Reshaping a minibinder against Mycoplasmopsis synoviae NifU

The target is the nitrogen fixation protein NifU from Mycoplasmopsis synoviae, or possibly one domain of it, and the binder is a 94-residue miniprotein.

Target sequence: MLKVIMEFDKDKARKIIMDHYVNPRHFDKNILEKNVFYNNTCSDKLVVNATIEDKKLKDIKHYTQGCLICASSASIFIDQIQNKNLSEAFEINNLYKKLLDKNLLSDSELEKLGNLWVFFNTKNHFNRLQCALMISKYIEKLEDESK

Starting binder sequence: NKEEEEEEEEEEREYEYLDDEDHEEILDMLEEFEKSFDSMSDEEQEEILDLMEKVMKKVMEHVKSHNSEFMKRLKRIHDRLKELYEKQKRRKRQ

Backbone model:
């Protein structure tokens, strides 16, 4: 059932990607450049700021200048982790990287990804893995700082 | 040297962030929305029309395209969008 739904959901994935590209969530064009990430293989720029209270991610904002995948993945990812614990964000990032590597995920793991499932087939149509992983750089920075 | 730095910054603001592959994928997605339009519910049609308009606007604002085939496809979809709006209006009135 889920496998059939995902096969038929390619158009739904494209709709979600385009929606986040043109209506980015938690986007701030005047964001303070405290956490800045670049992708040297394309001209992508990502800025992300968040308030962390009691190990929860609060009020995450971002700014992107970049390709379709960089902009949409940042928006979708940030929307998914808003108000979650750091440990949940780290788990979501690990599952996201597994998805991009074409690893099979359980139904419960896919549920945790929320709308990030839309990038399942991106590798077959885009050679844009680094664009999709820009937001992961921020999460990895947070994980390193929490050690 | 300050005037040279300011001119470089203005040129960077005009830098196009979408390459030819991004443009092709955007057009393919818009064309797929067009193909499936008639099978959508009235609510889905309203949502898709709004989305297509926003995508077209954003692409047109940031493209410095020299690819005449891309621009022909983009113009065709732009003209088609007007027809889809009118089609949706008639469908809702019935």
């Amino acid at each position: 059932m889920l496998k059939v739904i995902m096969e038929f959901d390619k158009d739904k994935a494209r709709k979600i990607i385009m929606d986040h590209y043109v209506n980015p969530r938690h986007f701030d064009k005047n964001i303070l450049e405290k956490n800045v990430f670049y992708n040297n293989t394309c001209s992508d720029k990502l800025v992300v700021n968040a308030t962390i209270e009691d190990k929860k991610l609060k009020d995450i904002k971002h700014y992107t200048q970049g390709c379709l995948i960089c902009a949409s993945s940042a928006s979708i990812f940030i929307d998914q982790i808003q108000n979650k614990n750091l440990s949940e964000a780290f788990e979501i990032n690990n599952l996201y990287k597994k998805l991009l590597d074409k690893n099979l995920l359980s139904d419960s793991e896919l549920e945790k990804l929320g709308n990030l499932w839309v990038f399942f087939n991106t590798k077959n149509h885009f050679n844009r893995l680094q664009c999709a992983l820009m937001i992961s750089k921020y999460i990895e920075k947070l994980e390193d700082e929490s050690k | 040297n300050k005037e040279e730095e300011e001119e470089e910054e203005e040129e960077e603001r005009e830098y196009e962030y979408l390459d030819d592959e991004d443009h092709e994928e955007i057009l393919d997605m818009l064309e797929e929305f067009e193909k499936s339009f008639d099978s959508m519910s009235d609510e889905e049609q309203e949502e898709i029309l709004d989305l297509m308009e926003k995508v077209m606007k954003k692409v047109m604002e940031h493209v410095k395209s020299h690819n005449s085939e891309f621009m022909k496809r983009l113009k065709r979809i732009h003209d088609r969008l007007k027809e889809l709006y009118e089609k949706q209006k008639r469908r809702k009135r019935q």

The site runs along a target helix carrying hydrophobic Met18, Tyr21 and Val22 among charged Asp11, Arg14, Lys15 and Asp19. Beside it lie a strand and loop from Tyr63 to Cys67, followed by Leu68 and Ile69, with Ser43, Asp44 and Arg128 nearby. The binder meets this surface with its second and third helices and the loop preceding them.

Every structure and outcome here comes from computer prediction, with nothing measured at the bench. Each trial mutates the best design so far, called the reference, and is compared with it.

1. With D22Q and L51I, the modelled interface improves, and this variant becomes the reference. In the second helix, Asp22 forms a salt bridge with target Arg128, whereas neutral Gln22 rests against that arginine and stays beside Cys67. In the third helix, Ile51 keeps leucine's contacts with target Met18 and Asp19 but lets go of Lys15. Elsewhere, binder Ile26 reaches target Tyr21, and binder Glu32 no longer sits close to the like-charged Asp11. The fit may be more comfortable overall, but neither mutation can be credited alone.

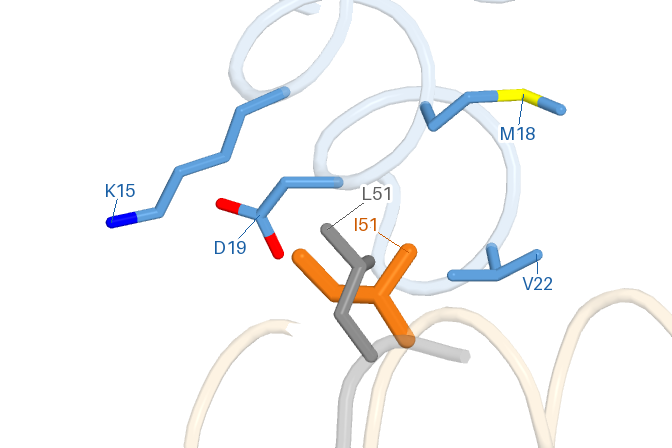
L51I near target Lys15, Met18, Asp19 and Val22, with the old side chain gray, the new one orange and target residues blue. Dashes in these pictures mark polar contacts in a single prediction; only those that persist from model to model count as bonds in the text.

2. Y15T, F33E and K54W come next, and the modelled interface deteriorates so badly that no reliable pose emerges. In the reference, loop residue Tyr15 touches target Tyr38, Phe33 covers Arg14, Lys15 and Met18, and Lys54 lies against Val22 while hydrogen bonding to Asn23. A charged glutamate beside Met18 is a plausible problem, as is a bulky tryptophan at 54, but their effects cannot be separated.

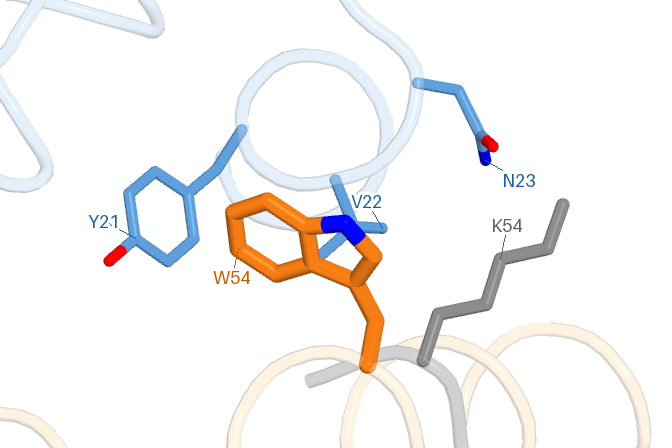
K54W laid onto the reference pose, near target Tyr21, Val22 and Asn23.

3. Under E16Y alone, the modelled interface deteriorates. Glu16, in the binder's loop, lies against target Gln65, but the tyrosine finds no lasting partner. Binder Ile26 also loses Tyr21, while binder Glu32 leaves Arg14 and again approaches Asp11. In this pose, the ring seems to unsettle the fit without adding anything, so it is dropped.

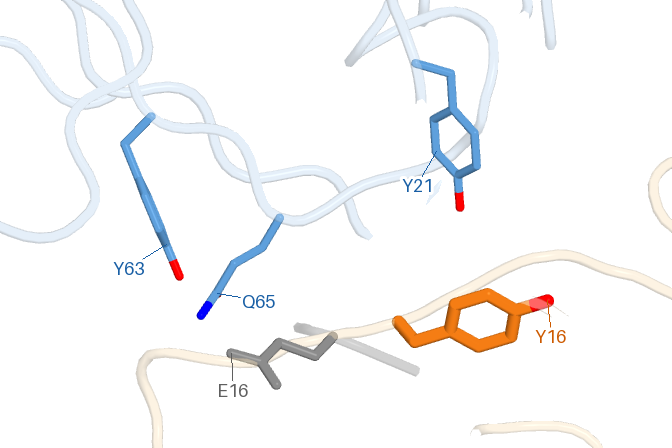
E16Y with target Tyr21, Tyr63 and Gln65.

4. The combination of Y15F, E25F and K58R makes the modelled interface deteriorate. Position 25, in the second helix, trades a salt bridge with target Arg128 for hydrophobic contact with Leu68 and Ile69. Phe15 loses the tyrosine's contact with Tyr38, while Arg58 stays on Tyr21 and adds a hydrogen bond to its backbone. The new contacts apparently do not make up for the losses, and the reference stands.

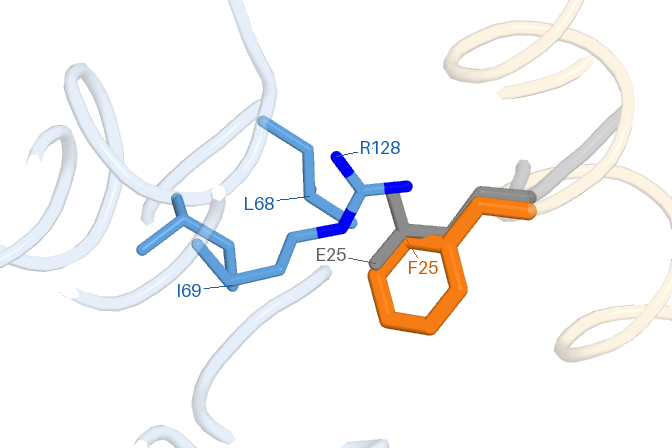
E25F beside target Leu68, Ile69 and Arg128.

5. On its own, E44H causes the modelled interface to deteriorate. Both glutamate and histidine at this third-helix position only graze target Lys15, so the contacts do not explain the result. Losing a negative charge near the lysine is one possibility. Glu44 stays.

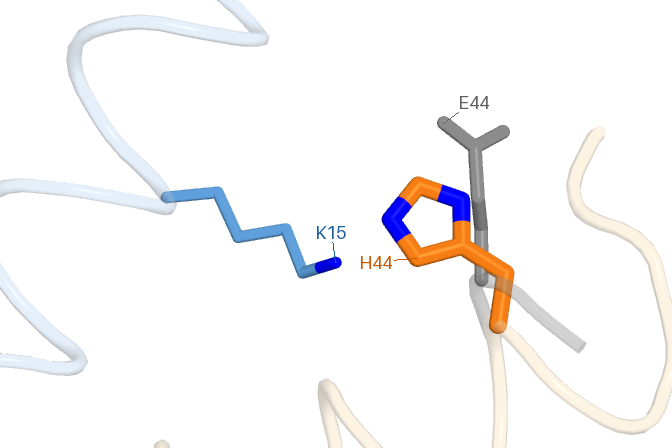
E44H next to target Lys15.

6. When L18I and I51V are paired, the modelled interface deteriorates sharply. In the binder's loop, Leu18 sits against target Cys67, whereas Ile18 merely brushes Tyr21. Val51 retains isoleucine's partners, Met18 and Asp19, with a smaller side chain. Branching near the backbone may misplace the loop, or valine may fill its space less well. Neither mutation is kept.

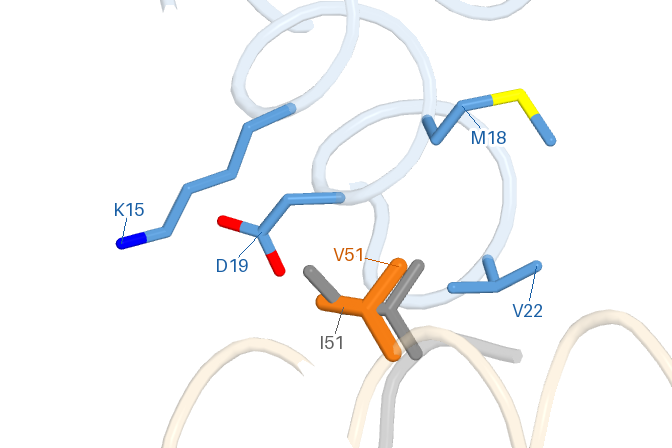
I51V facing target Lys15, Met18, Asp19 and Val22.

7. D19N, E25M and I26T go in together, and the modelled interface improves, giving a new reference with a shifted pose. Met25 gives up the salt bridge to target Arg128 but nestles among Cys67, Ile69, Phe126 and that same arginine. Its flexible chain may suit this largely hydrophobic patch, though neither it nor the earlier phenylalanine is tried alone. Thr26 only skims Met18 and Tyr21, where isoleucine sits firmly, and Asn19 lightly touches Cys42 and Ser43, where aspartate has no partner. Binder Gln22 gains a hydrogen bond to target Asp44, while binder Lys54 loses its bond to Asn23.

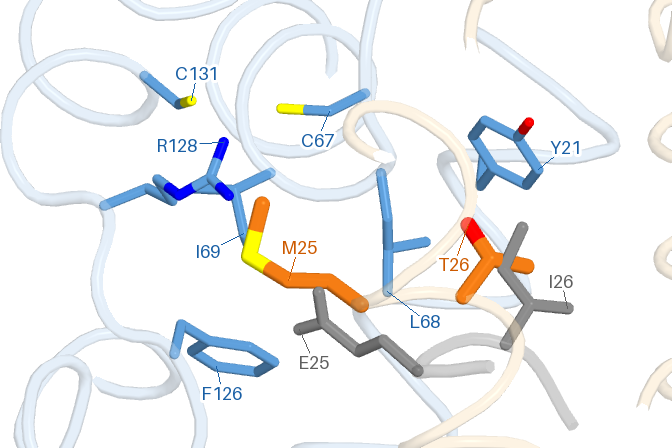
E25M and I26T among target Tyr21, Cys67, Leu68, Ile69, Phe126, Arg128 and Cys131.

8. E16F, F33M and R76E leave the modelled interface essentially unchanged. Phe16 lies against target Gln65, replacing a hydrogen bond from the backbone of Glu16. Met33 holds Arg14 and Met18 but not Lys15, and position 76, in the fourth helix, engages the target with neither side chain. Binder Ser36 gains a hydrogen bond to Asp11, while binder Val55 loses Met18 and Tyr21. Gains and losses may cancel, and the reference is retained.

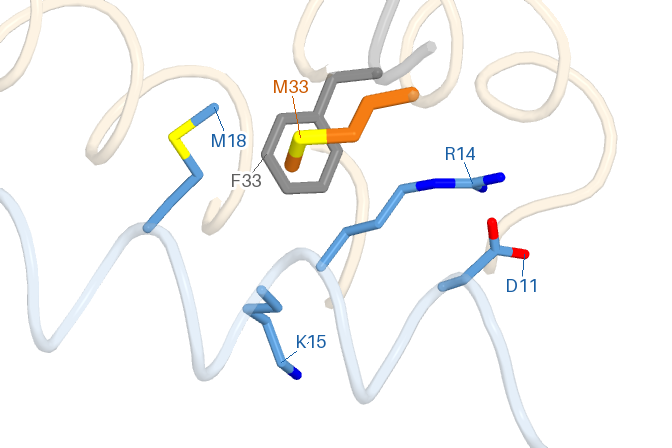
F33M with target Asp11, Arg14, Lys15 and Met18.

9. After E5F, E11K and R13Q, the modelled interface is about the same. These positions, in the first helix and the following loop, make no sustained contact with the target before or after. That probably explains why even a charge reversal passes unnoticed. None is carried forward.

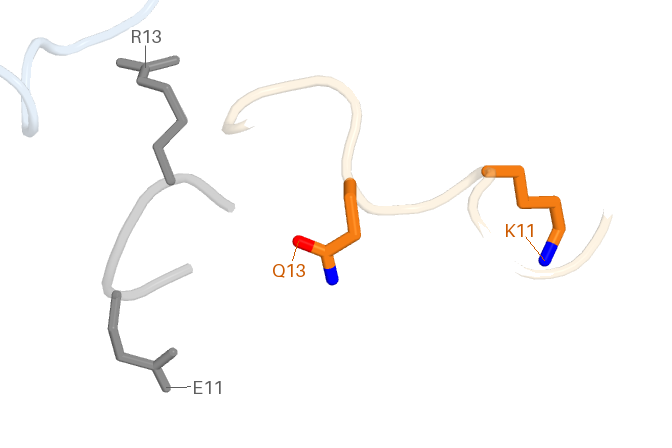
R13Q and E11K, with the old binder laid onto the new pose and no target residue close enough to draw.

10. E16Y is tried on the current reference, and the modelled interface improves. Tyr16 now lies against target Gln65, replacing the backbone hydrogen bond of Glu16, while binder Leu18 leaves that glutamine. Binder Glu21 gains a hydrogen bond to Asn127, and binder Asp28 a salt bridge with Arg128. The same mutation hurts in trial 3, so the pose shift in trial 7 has probably given the ring somewhere to sit. Phenylalanine also reaches Gln65 in trial 8, but its companions obscure any comparison. Tyr16 joins the reference.

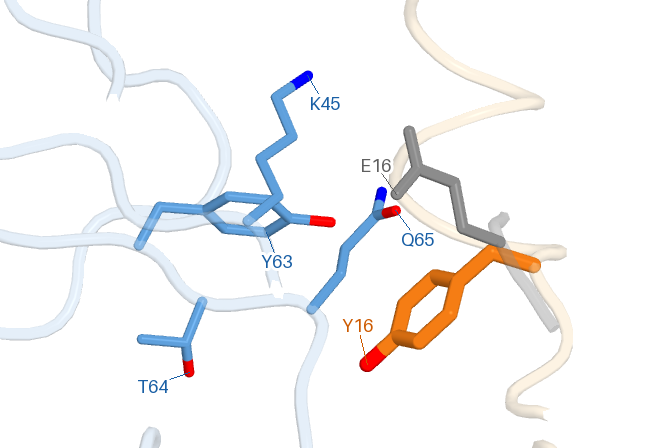
E16Y alongside target Lys45, Tyr63, Thr64 and Gln65.

11. With D28E, F33M and Y85R, the modelled interface improves, and all three are carried forward. The longer Glu28 preserves the salt bridge with target Arg128. Met33 again keeps Arg14 and Met18 while releasing Lys15, and again binder Ser36 gains a hydrogen bond to Asp11. Binder Gln22 adds a bond to the backbone of Ser43, and Ile51 regains Asp19, although Leu30 loses Met18. Position 85, in the fourth helix, stays clear of the target. The slimmer methionine may let the second helix settle closer, but it brings no net gain in trial 8's combination, so the credit remains uncertain.

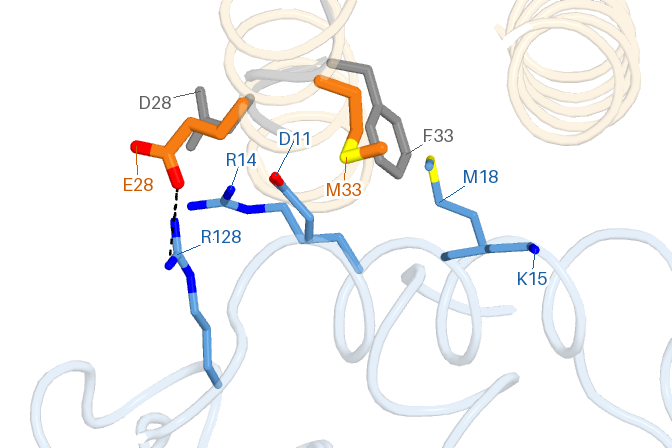
F33M and D28E with target Asp11, Arg14, Lys15, Met18 and Arg128.

12. Introducing R13W, E32R and K54Q makes the modelled interface deteriorate severely, leaving no trustworthy pose. In the reference, Glu32 forms a salt bridge with target Arg14, so arginine here would set two positive charges together. That is a likely culprit, though Lys54 also rests on Val22, and tryptophan adds bulk where Arg13 grazes Asn30. The reference stays.

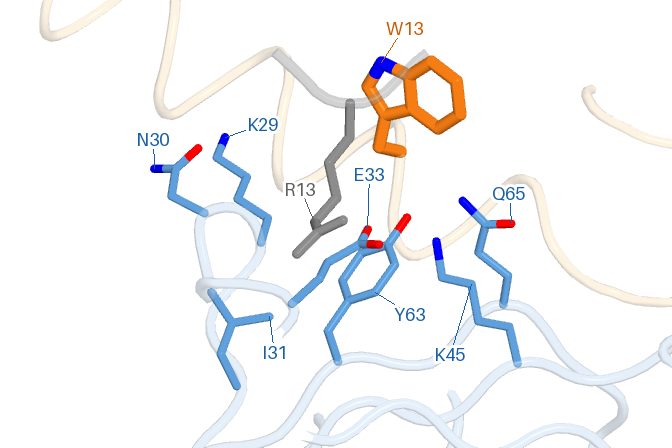
R13W laid onto the reference pose, near target Lys29, Asn30, Ile31, Glu33, Lys45, Tyr63 and Gln65.

13. R13Q by itself leaves the modelled interface much as it is. The loop's arginine brushes target Asn30, while the glutamine leans on Lys29. Swapping one peripheral contact for another appears to matter little, and Arg13 is retained.

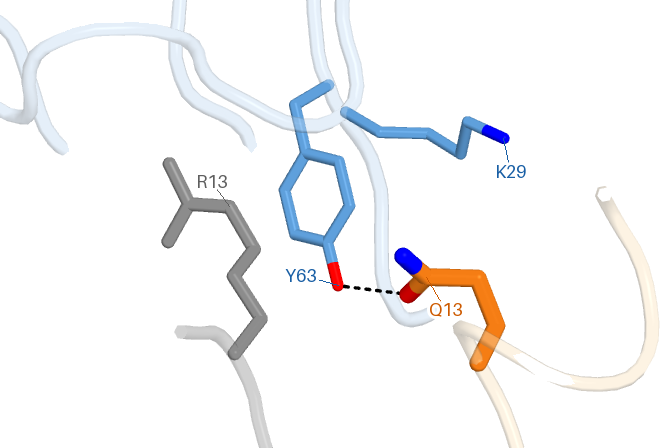
R13Q near target Lys29 and Tyr63, with the old binder laid onto the new pose.

14. The modelled interface holds steady under E5A, E8A and R13Q. Positions 5 and 8 remain out of contact, and Gln13 only skims target Lys29 and Tyr63 in place of arginine's slight touch on Asn30. As in trial 9, this end of the binder seems to contribute little, so the reference is unchanged.

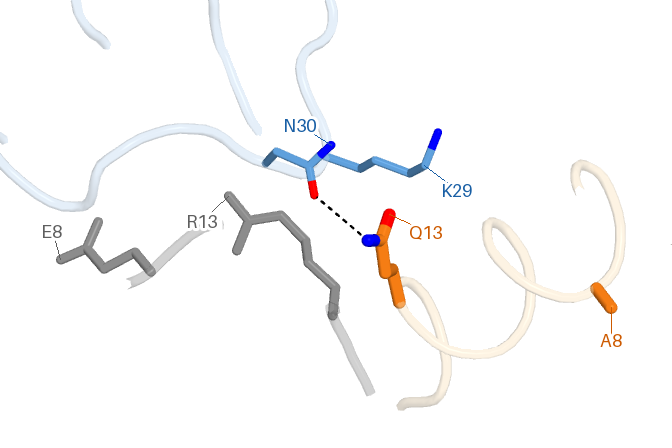
R13Q and E8A near target Lys29 and Asn30, with the old binder laid onto the new pose.

15. E28D, L30M and M40H produce no clear change in the modelled interface. Asp28 still pairs with target Arg128, suggesting that either acid serves, and Met30 grazes Met18 as leucine does. In the loop after the second helix, His40 hydrogen bonds to Asp11, which methionine hardly reaches. Binder Ile51 loses Asp19 and Met52 loses Met18, perhaps offsetting that bond. These mutations are not kept.

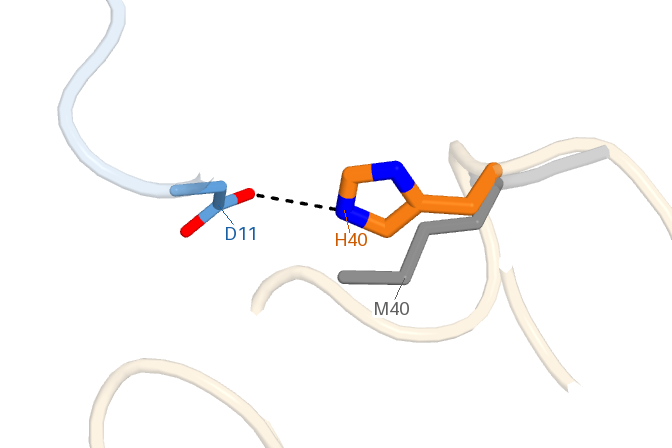
M40H beside target Asp11.

The best design is the one from trial 11, carrying E16Y, D19N, D22Q, E25M, I26T, D28E, F33M, L51I and Y85R. Its interface is predicted with confidence and is greatly improved over the start.

Final binder sequence: NKEEEEEEEEEEREYYYLNDEQHEMTLEMLEEMEKSFDSMSDEEQEEILDIMEKVMKKVMEHVKSHNSEFMKRLKRIHDRLKELREKQKRRKRQ

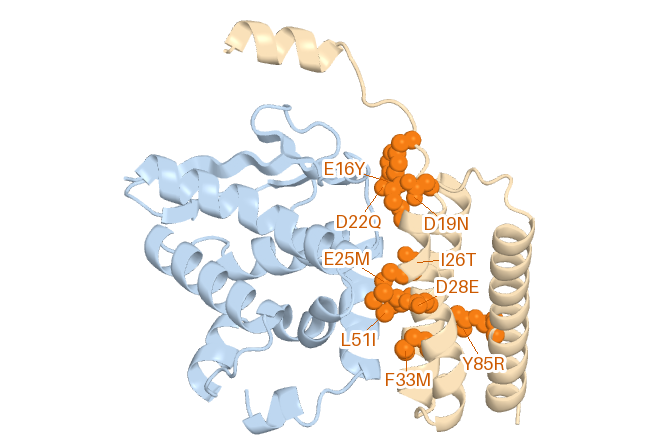
The final complex, with the target pale blue, the binder pale orange and side chains that differ from the start as orange spheres.

The predictions favor a hydrophobic core along the target's helix. Binder Met29, Met33, Ile51, Met52 and Val55 surround target Met18, while Val55 and the long chains of Lys54 and Lys58 cover the Tyr21 and Val22 patch. Flexible Met25 extends the core to Leu68 and Ile69. In the binder's loop, the models favor leucine at 18 and, once the pose accommodates it, tyrosine at 16 against target Gln65.

Around that core, they favor acids facing the target's basic residues: binder Glu32 at Arg14, Glu47 and perhaps Glu44 at Lys15, and either acid at 28 for Arg128. Binder Gln22 supplies hydrogen bonds to Ser43 and Asp44, Glu21 to Asn127, and Ser36 to Asp11.

The changes to avoid are a positive charge at binder position 32, an acid at 33, replacement of Lys54, and L18I with I51V, although each is implicated only in combination. Mutations tried in the first helix, and glutamine at 13, bring no predicted benefit.